Target, MaoC-like domain-containing protein from Rhodobiaceae bacterium (possibly one domain of it): MNYKIGQKLDKWTFLVKQEYLVTWSQVLNDPNPIHLDNKKVEELGLGNKCINQGPANIAYILNCISSNFPEYQLIKINNKLNGNVFSDDRVSVEGQISDIEKKNDYLILSLFLDLHTQNQNNVLSSNAVIRLPNR

Starting template, a 66-residue minibinder: MKRIIKLLKELAELEREVRKELSDAKSRNDIERDMTIEQEDGTTVRVSAKYTSKKKTVEFTVDYTD

Predicted structure:
Amino acid sequence: MNYKIGQKLDKWTFLVKQEYLVTWSQVLNDPNPIHLDNKKVEELGLGNKCINQGPANIAYILNCISSNFPEYQLIKINNKLNGNVFSDDRVSVEGQISDIEKKNDYLILSLFLDLHTQNQNNVLSSNAVIRLPNR
Amino acid sequence: MKRIIKLLKELAELEREVRKELSDAKSRNDIERDMTIEQEDGTTVRVSAKYTSKKKTVEFTVDYTD
């Protein structure tokens, strides 16, 4: 309840499995074979595992936020995708409070979040602005 | 949850549009597509996907600001 700038969020982690990429392709209506066929990924010189969908990586960022702030309301989020999450990667999302604005009835928090895997740092960098009840 | 999935679907569609334009034009320029979505409760949200050719990266934005 007493938030401070620089305060670290609880880390969120997740093991990505190929069956989840298949489900995301259906949910997102995204038939790109790099998500479904590792041979296509190899042909393109992108690796030897299927590549997770960009919007699915954003969902991981949002999961970290919701696990730390269950009552949050999203105001804005900007997400810069700098690398890839591959099938079988362990995703880790870390974050910190970058700004606090206190109002009478609510708080506005600015958050910086970073998604990395066991193989690559800074796969996704996000800046979020959220609203919380002031209690 | 249903609302977030809808937003992610629209981001995926915008990304496909950006990547198609990049492929068709063989462009060296930045490419951005955006849209405004009216939610069931009457609120609006802007979503965008931007390809930055210098960095060769995609940037996604979701914005509920009026």

All structures and binding outcomes on this page are computed, not measured in the lab.

The target site has two parts. One is a largely greasy surface made by the helix residues W24, V27, L28, P55, I58, A59 and L62, with the polar loop residues N29 and D30 at its edge. The other is an exposed strand, L74 to L81, whose side chains include K76, N78, N79 and K80.

The binder meets each part with a different element. Its helix 1 lays I4, I5, L8, K9 and A12 against the target's helices, and R16 reaches the loop. Its strand 3 pairs with the target strand through backbone hydrogen bonds from V58, F60, V62 and Y64. Between these, the side chains of E59, T61 and D63 face the target's polar and charged residues, while F60 also covers target G54, P55 and I58.

Each candidate below changes the current template, which is replaced only when a candidate is predicted to bind better.

Candidate 1: D63E

D63 sits in binder strand 3, where it touches target K76 and forms a salt bridge with it. The mutation keeps the acid but lengthens the side chain by one carbon.

With D63E, the predicted affinity of the binder for the target rises. E63 still rests against K76, though the modelled salt bridge is gone, and binder A12 loses its contact with target L28. The contacts don't explain the gain; what survives is a negative charge near a lysine. E63 joins the template.

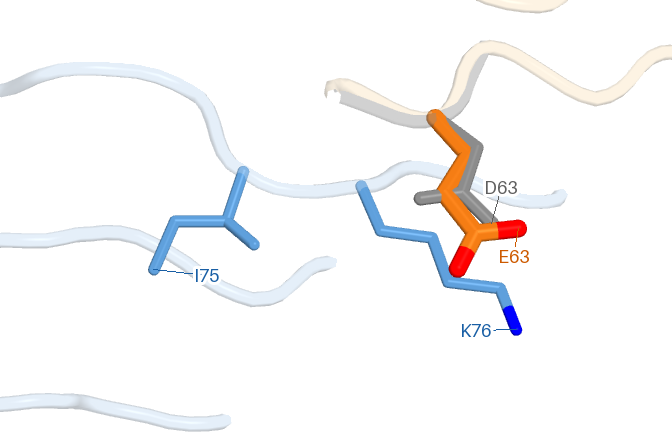
D63E beside target residues I75 and K76, with the old side chain in gray, the new one in orange and the target in blue. The close-ups each come from a single predicted structure, whose polar contacts are dashed; the text counts only contacts that most of the models share.

Candidate 2: K9L

K9 is on binder helix 1, with its side chain along target V27 and L28. Leucine swaps a long, charged chain for a shorter, greasy one.

Versus the template, K9L is predicted to bind equally well. L9 keeps L28 but gives up V27. Nearby, binder L8 gains target A59, and A12 and R16 both pick up contacts with L28. A greasy side chain probably suits this greasy patch about as well as lysine's long chain does. The template keeps K9.

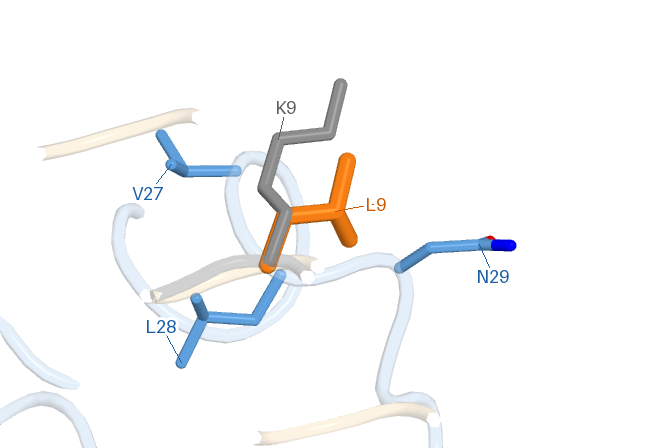
K9L beside target residues V27, L28 and N29.

Candidate 3: E59L

E59 lies in binder strand 3, hydrogen-bonded to target N78 and in contact with N78 and K80. Leucine is similar in size but has neither charge nor hydrogen-bonding groups.

With the template as the baseline, E59L strongly lowers predicted affinity for the target. L59 touches N78, N79 and K80, but the hydrogen bond is lost, and binder K55 now sits near K80, positive beside positive. The likely problem is a greasy side chain among polar and charged neighbors. E59 stays.

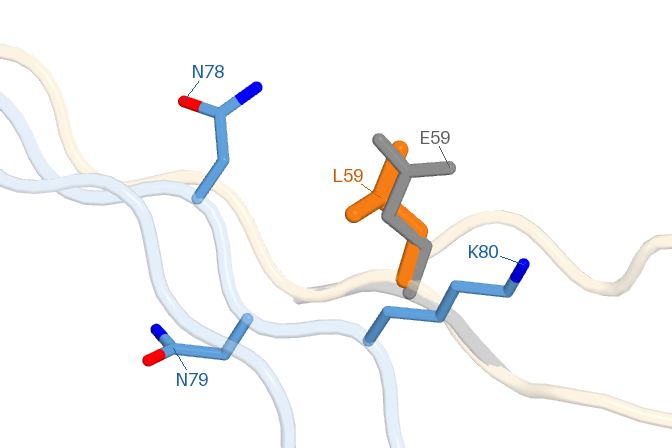
E59L beside target residues N78, N79 and K80.

Candidate 4: Y64W

Y64 is near the end of binder strand 3. Its ring covers target L74 and I75, and its backbone pairs with I75. Tryptophan is also aromatic, but larger.

Looking at Y64W, the predicted binding verdict is strongly unfavorable. Yet W64 shows the same contacts as Y64, backbone pairing included, so the contact picture doesn't account for the drop. The extra bulk is one possible cause. Y64 is kept.

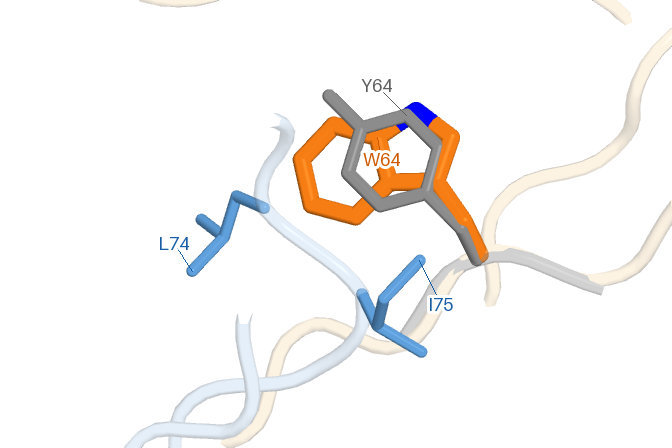
Y64W beside target residues L74 and I75.

Candidate 5: R16D

R16 is toward the end of binder helix 1, and its side chain hydrogen-bonds to the backbone of target N29. Aspartate is shorter and reverses the charge.

With R16D, the predicted affinity of the binder for the target falls sharply. D16 finds a hydrogen bond to target N32 but sits close to target D30, acid near acid. Along the helix, I5 loses W24, L8 loses I58 and K9 loses V27, while A12, E15 and R19 gain contacts. Repulsion between the two acids probably contributes. The template keeps R16.

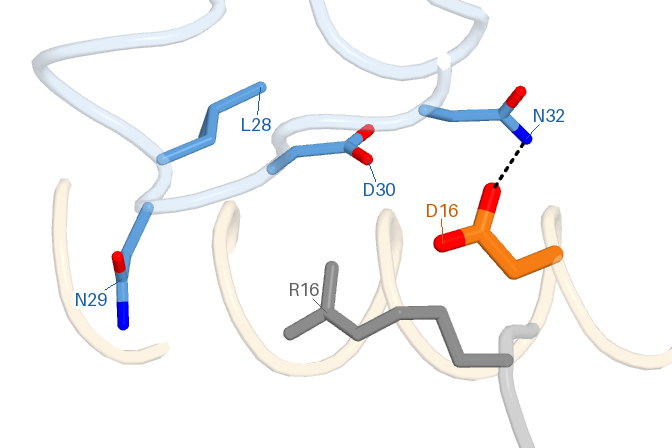
R16D beside target residues L28, N29, D30 and N32.

Candidate 6: E59R + E63D

Two strand 3 positions change together. E59 holds its hydrogen bond to target N78 and its contact with K80, while E63 lies against K76. E63D simply restores the starting residue.

Versus the template, E59R + E63D is predicted to bind far worse. R59 keeps the contacts with N78 and K80 but puts its positive charge near the lysine. D63 regains the salt bridge to K76. Undoing D63E alone would give back the starting design, a plain step down rather than a large one, so R59 probably adds to the loss through like-charge repulsion. Neither mutation is carried forward.

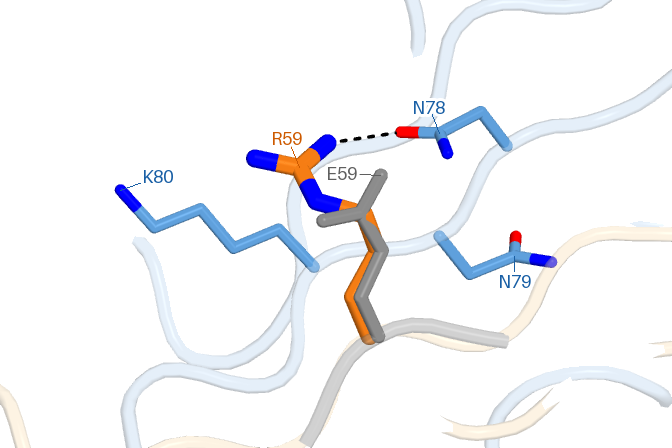
E59R beside target residues N78, N79 and K80.

Candidate 7: E15Y

E15 is on binder helix 1 and makes only slight contact with target P55. Tyrosine replaces the acid with a large aromatic ring.

With the template as the baseline, E15Y lowers predicted affinity for the target. Y15 settles on nothing in the target, so even the faint touch on P55 disappears. The contacts offer no fuller explanation; a big ring that finds no partner is at least no help. E15 remains.

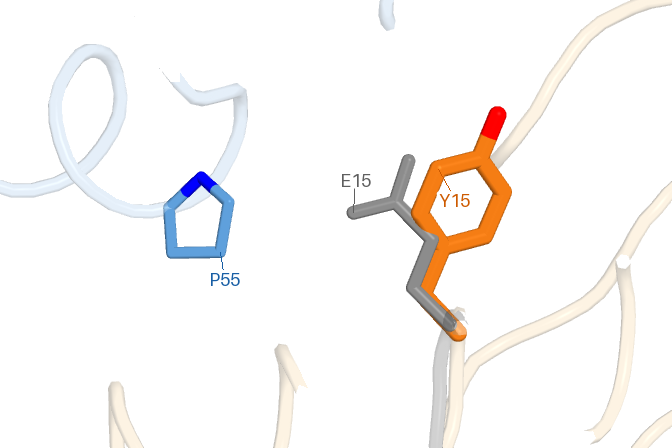
E15Y beside target residue P55.

Candidate 8: E59Q

This mutation returns to E59, which bonds to target N78 and lies along N78 and K80. Glutamine has nearly the same shape but no charge.

Looking at E59Q, the predicted binding verdict is neutral. Q59 retains the hydrogen bond to N78 and the contact with K80, and neighboring T57 now touches target L81. It seems that a polar side chain is enough here, even without the negative charge. The template is unchanged.

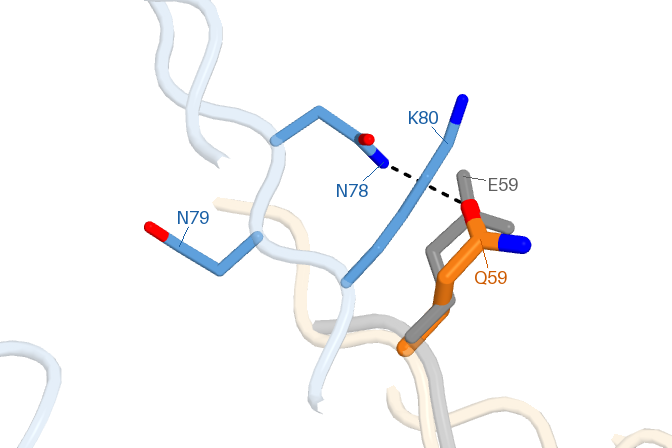
E59Q beside target residues N78, N79 and K80.

Candidate 9: R16P

R16 again, with its side chain hydrogen-bonded to the backbone of target N29. Proline removes the charge and the long side chain together.

With R16P, the predicted affinity of the binder for the target falls sharply. P16 has no lasting contact with the target. I5 loses W24, and although E15 gains a hydrogen bond to the backbone of G54, it also comes near D30, acid to acid. Proline fits poorly within a helix, which may be what disturbs this one. R16 stays.

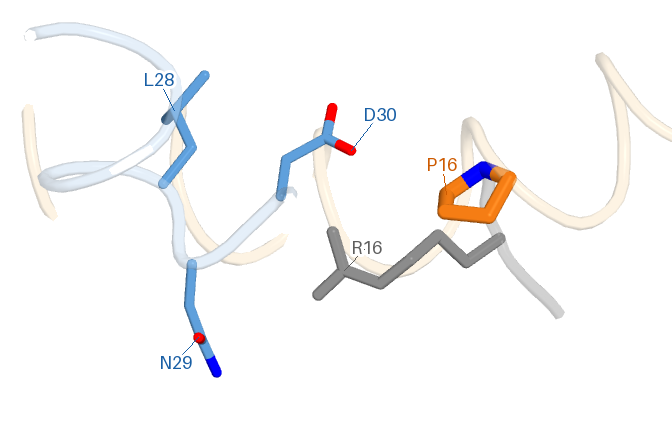
R16P beside target residues L28, N29 and D30.

Candidate 10: F60K

F60, in the middle of binder strand 3, covers target P55, I58 and L81, while its backbone pairs with N79. Lysine keeps some length but adds a charge.

Versus the template, F60K is predicted to bind far worse. The backbone pairing survives, as do contacts with I58 and L81, but P55 is lost. Binder K55 also moves near target K80, with like charges facing. A charged group set against a greasy surface is the likely cost. F60 is retained.

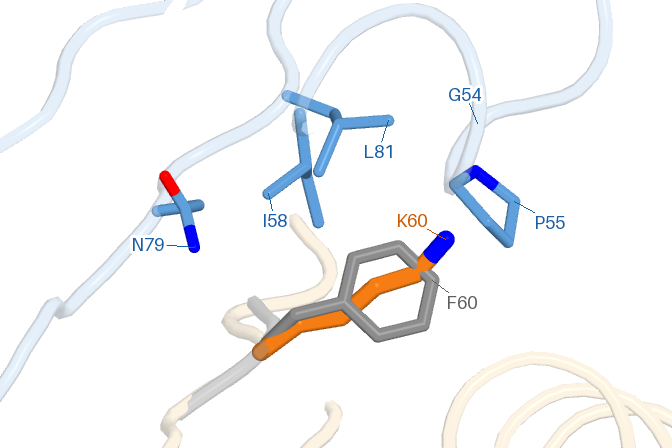
F60K beside target residues G54, P55, I58, N79 and L81.

Candidate 11: V58I

V58 is in binder strand 3, and its only listed contact is backbone pairing with target L81. Isoleucine adds one carbon to the side chain.

With the template as the baseline, V58I raises predicted affinity for the target. The pairing with L81 is unchanged, and the new side chain itself reaches no target residue. Neighboring T57 gains contact with L81, but that is too little to explain the improvement. I58 joins E63 in the template.

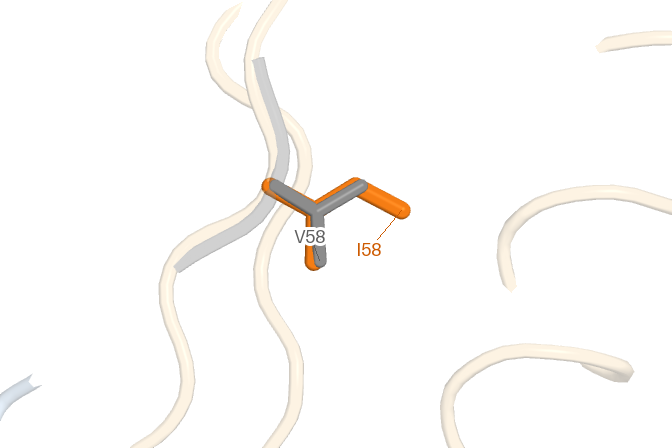
V58I in binder strand 3, with no target residue close enough to be drawn.

Candidate 12: R16H + E59T

This candidate changes both parts of the interface. R16 bonds to the backbone of target N29, and E59 bonds to N78 while touching K80. Both replacements are shorter.

Looking at R16H + E59T, the predicted binding verdict is neutral. H16 makes no lasting contact, T59 only grazes N78, N79 and K80, and T57 loses L81. Neither hydrogen bond seems essential in this pairing, though one change could be masking the other. Neither is adopted.

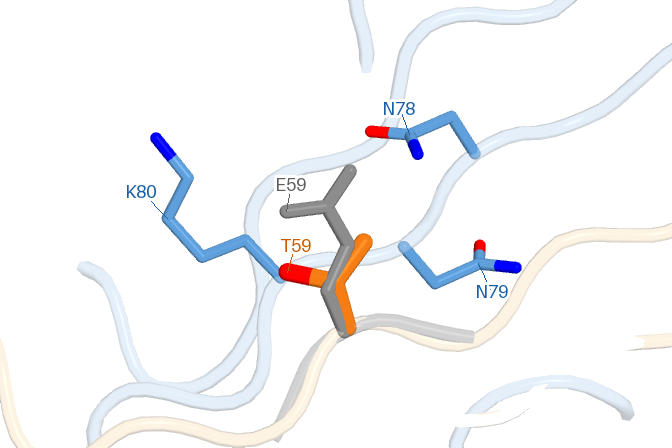
E59T beside target residues N78, N79 and K80.

Candidate 13: T57V

T57 opens the paired stretch of binder strand 3 and touches target L81. Valine has almost the same size but lacks the hydroxyl.

With T57V, the predicted affinity of the binder for the target stays where it was. V57 has only light contact with L81 and N82, and F60 loses G54. The similar size of the two side chains may be why so little changes. T57 stays.

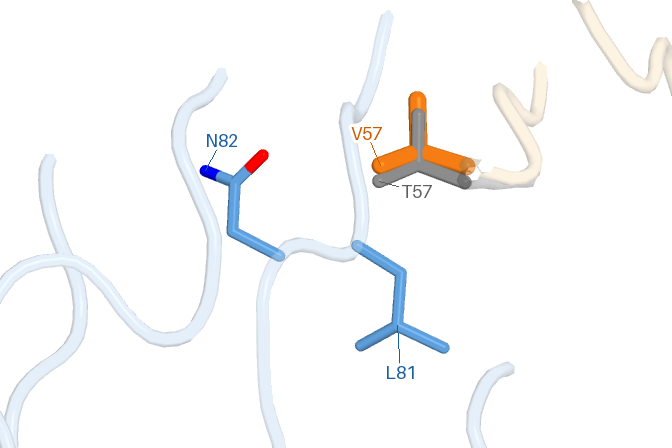
T57V beside target residues L81 and N82.

Candidate 14: I5L

I5 is on binder helix 1, against target W24. Leucine has the same atoms in a different branching pattern.

Versus the template, I5L is predicted to bind equally well. L5 keeps W24 and adds V27, while T57 loses L81 elsewhere. The two side chains are equally greasy, which probably makes them interchangeable here. The template retains I5.

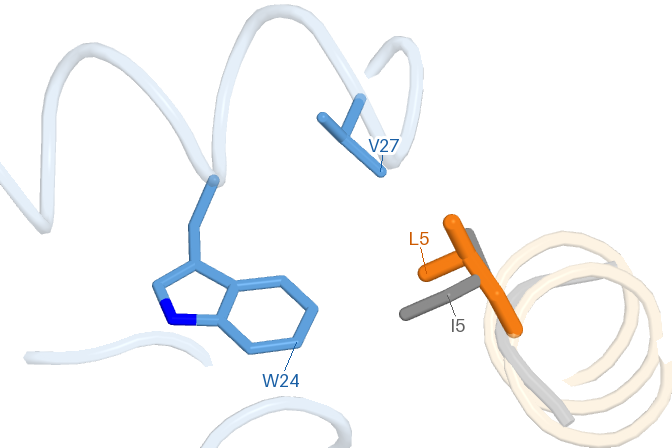
I5L beside target residues W24 and V27.

Candidate 15: A12Y + F60I

A12, on binder helix 1, lies lightly near target L28 and P55. F60 covers G54, P55 and I58 and pairs with N79. One mutation adds a large ring, and the other removes one.

With the template as the baseline, A12Y + F60I strongly lowers predicted affinity for the target. Y12 gains L28, P55 and D30, including a hydrogen bond to D30. I60 keeps I58 and the backbone pairing but not G54 or P55. I5 loses W24, and R16 loses its bond to N29. The bulk of Y12 may crowd the helix, but the two effects can't be separated. Neither mutation is kept.

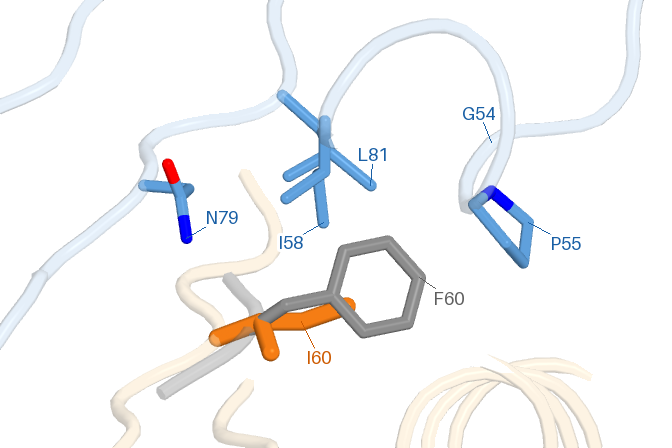
F60I beside target residues G54, P55, I58, N79 and L81.

Candidate 16: F60L + V62I

Both positions are in binder strand 3. F60 covers G54, P55 and I58 and pairs with N79, while V62 pairs with target I77 and touches its side chain.

Looking at F60L + V62I, the predicted binding verdict is favorable. L60 rests on P55, I58 and L81, I62 keeps its contacts with I77, and T61 gains K76 and N78. Both new residues stay greasy, as their surroundings would suggest, but which one brings the gain is unknown. Both enter the template, alongside E63 and I58.

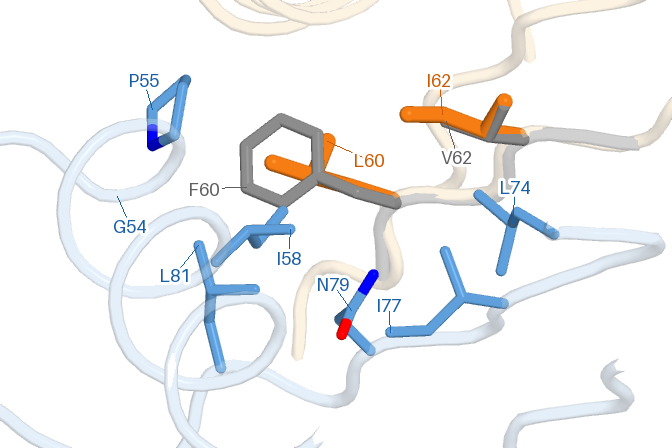
F60L and V62I beside target residues G54, P55, I58, L74, I77, N79 and L81.

Candidate 17: L8Q + K9R

These are neighbors on binder helix 1. L8 lies among target W24, P55, I58 and A59, and K9 touches L28. Glutamine brings polarity, while arginine keeps the positive charge.

With L8Q + K9R, the predicted affinity of the binder for the target falls. Q8 holds only P55, with a hydrogen bond to its backbone, and R9 adds one to the backbone of V27. L60 also loses P55. Losing L8's greasy cover is the likelier cause, but the pair was not separated. L8 and K9 stay.

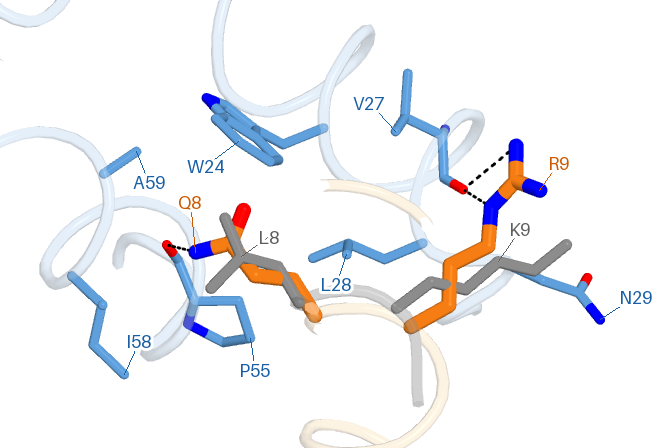
L8Q and K9R beside target residues W24, V27, L28, N29, P55, I58 and A59.

Candidate 18: Y64F

Y64 covers target L74 and I75 and pairs with I75. Phenylalanine is the same ring without the hydroxyl.

Versus the template, Y64F is predicted to bind equally well. F64 repeats every contact of Y64, which suggests that the ring matters here and the hydroxyl hardly does. Y64 is kept.

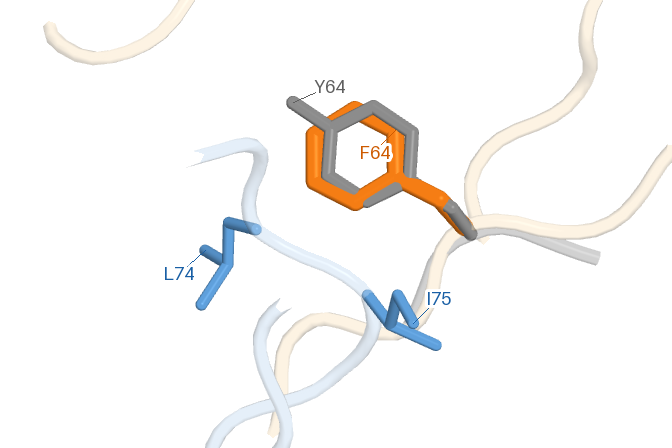
Y64F beside target residues L74 and I75.

Candidate 19: A12E

A12 touches target L28 from binder helix 1. Glutamate is longer and negatively charged.

With the template as the baseline, A12E keeps predicted affinity for the target at baseline. E12 reaches P55 but sits near D30, acid beside acid. R16 loses its bond to N29, L60 loses P55 and T61 loses N78, while I58 gains L81. These mixed changes don't explain why the balance holds. A12 stays.

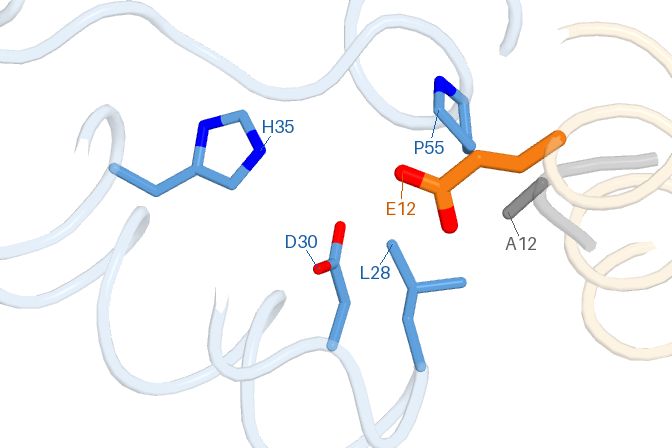
A12E beside target residues L28, D30, H35 and P55.

The best design overall

The best design is the template from candidate 16. It carries D63E, V58I, F60L and V62I, and is predicted to bind far better than the starting design.

Final design: MKRIIKLLKELAELEREVRKELSDAKSRNDIERDMTIEQEDGTTVRVSAKYTSKKKTIELTIEYTD

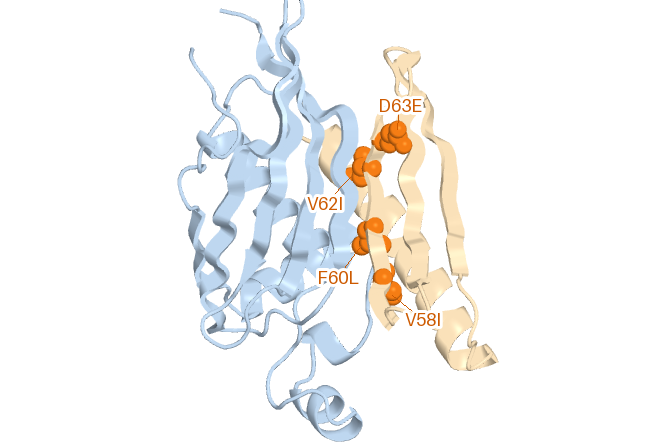
The whole final complex, with the target in pale blue, the binder in pale orange and the side chains that differ from the start as orange spheres.

What this target wants from a binder

The predictions favor a strand that pairs with target residues 75 to 81 and a greasy helix face against W24, L28, P55 and I58.

On the strand, position 60 favors a greasy side chain: leucine is in the best design, and lysine is strongly disfavored. Isoleucine is predicted to help at 58, and it was part of a successful pair at 62. Position 59 faces N78 and K80 and favors a polar side chain. Glutamate and glutamine do equally well, leucine does badly, and arginine looks poor, though it was tried only alongside another change. Position 63 favors an acid near K76, glutamate over aspartate. Position 64 accepts tyrosine or phenylalanine but not tryptophan.

On the helix, position 5 takes isoleucine or leucine, and position 9 takes lysine or leucine. Position 8 probably needs to stay greasy. Position 16 should avoid aspartate and proline; arginine serves well, and histidine was tolerated in a pair. Position 12 accepts alanine or glutamate, while tyrosine there remains in doubt. A tyrosine at 15 is best avoided.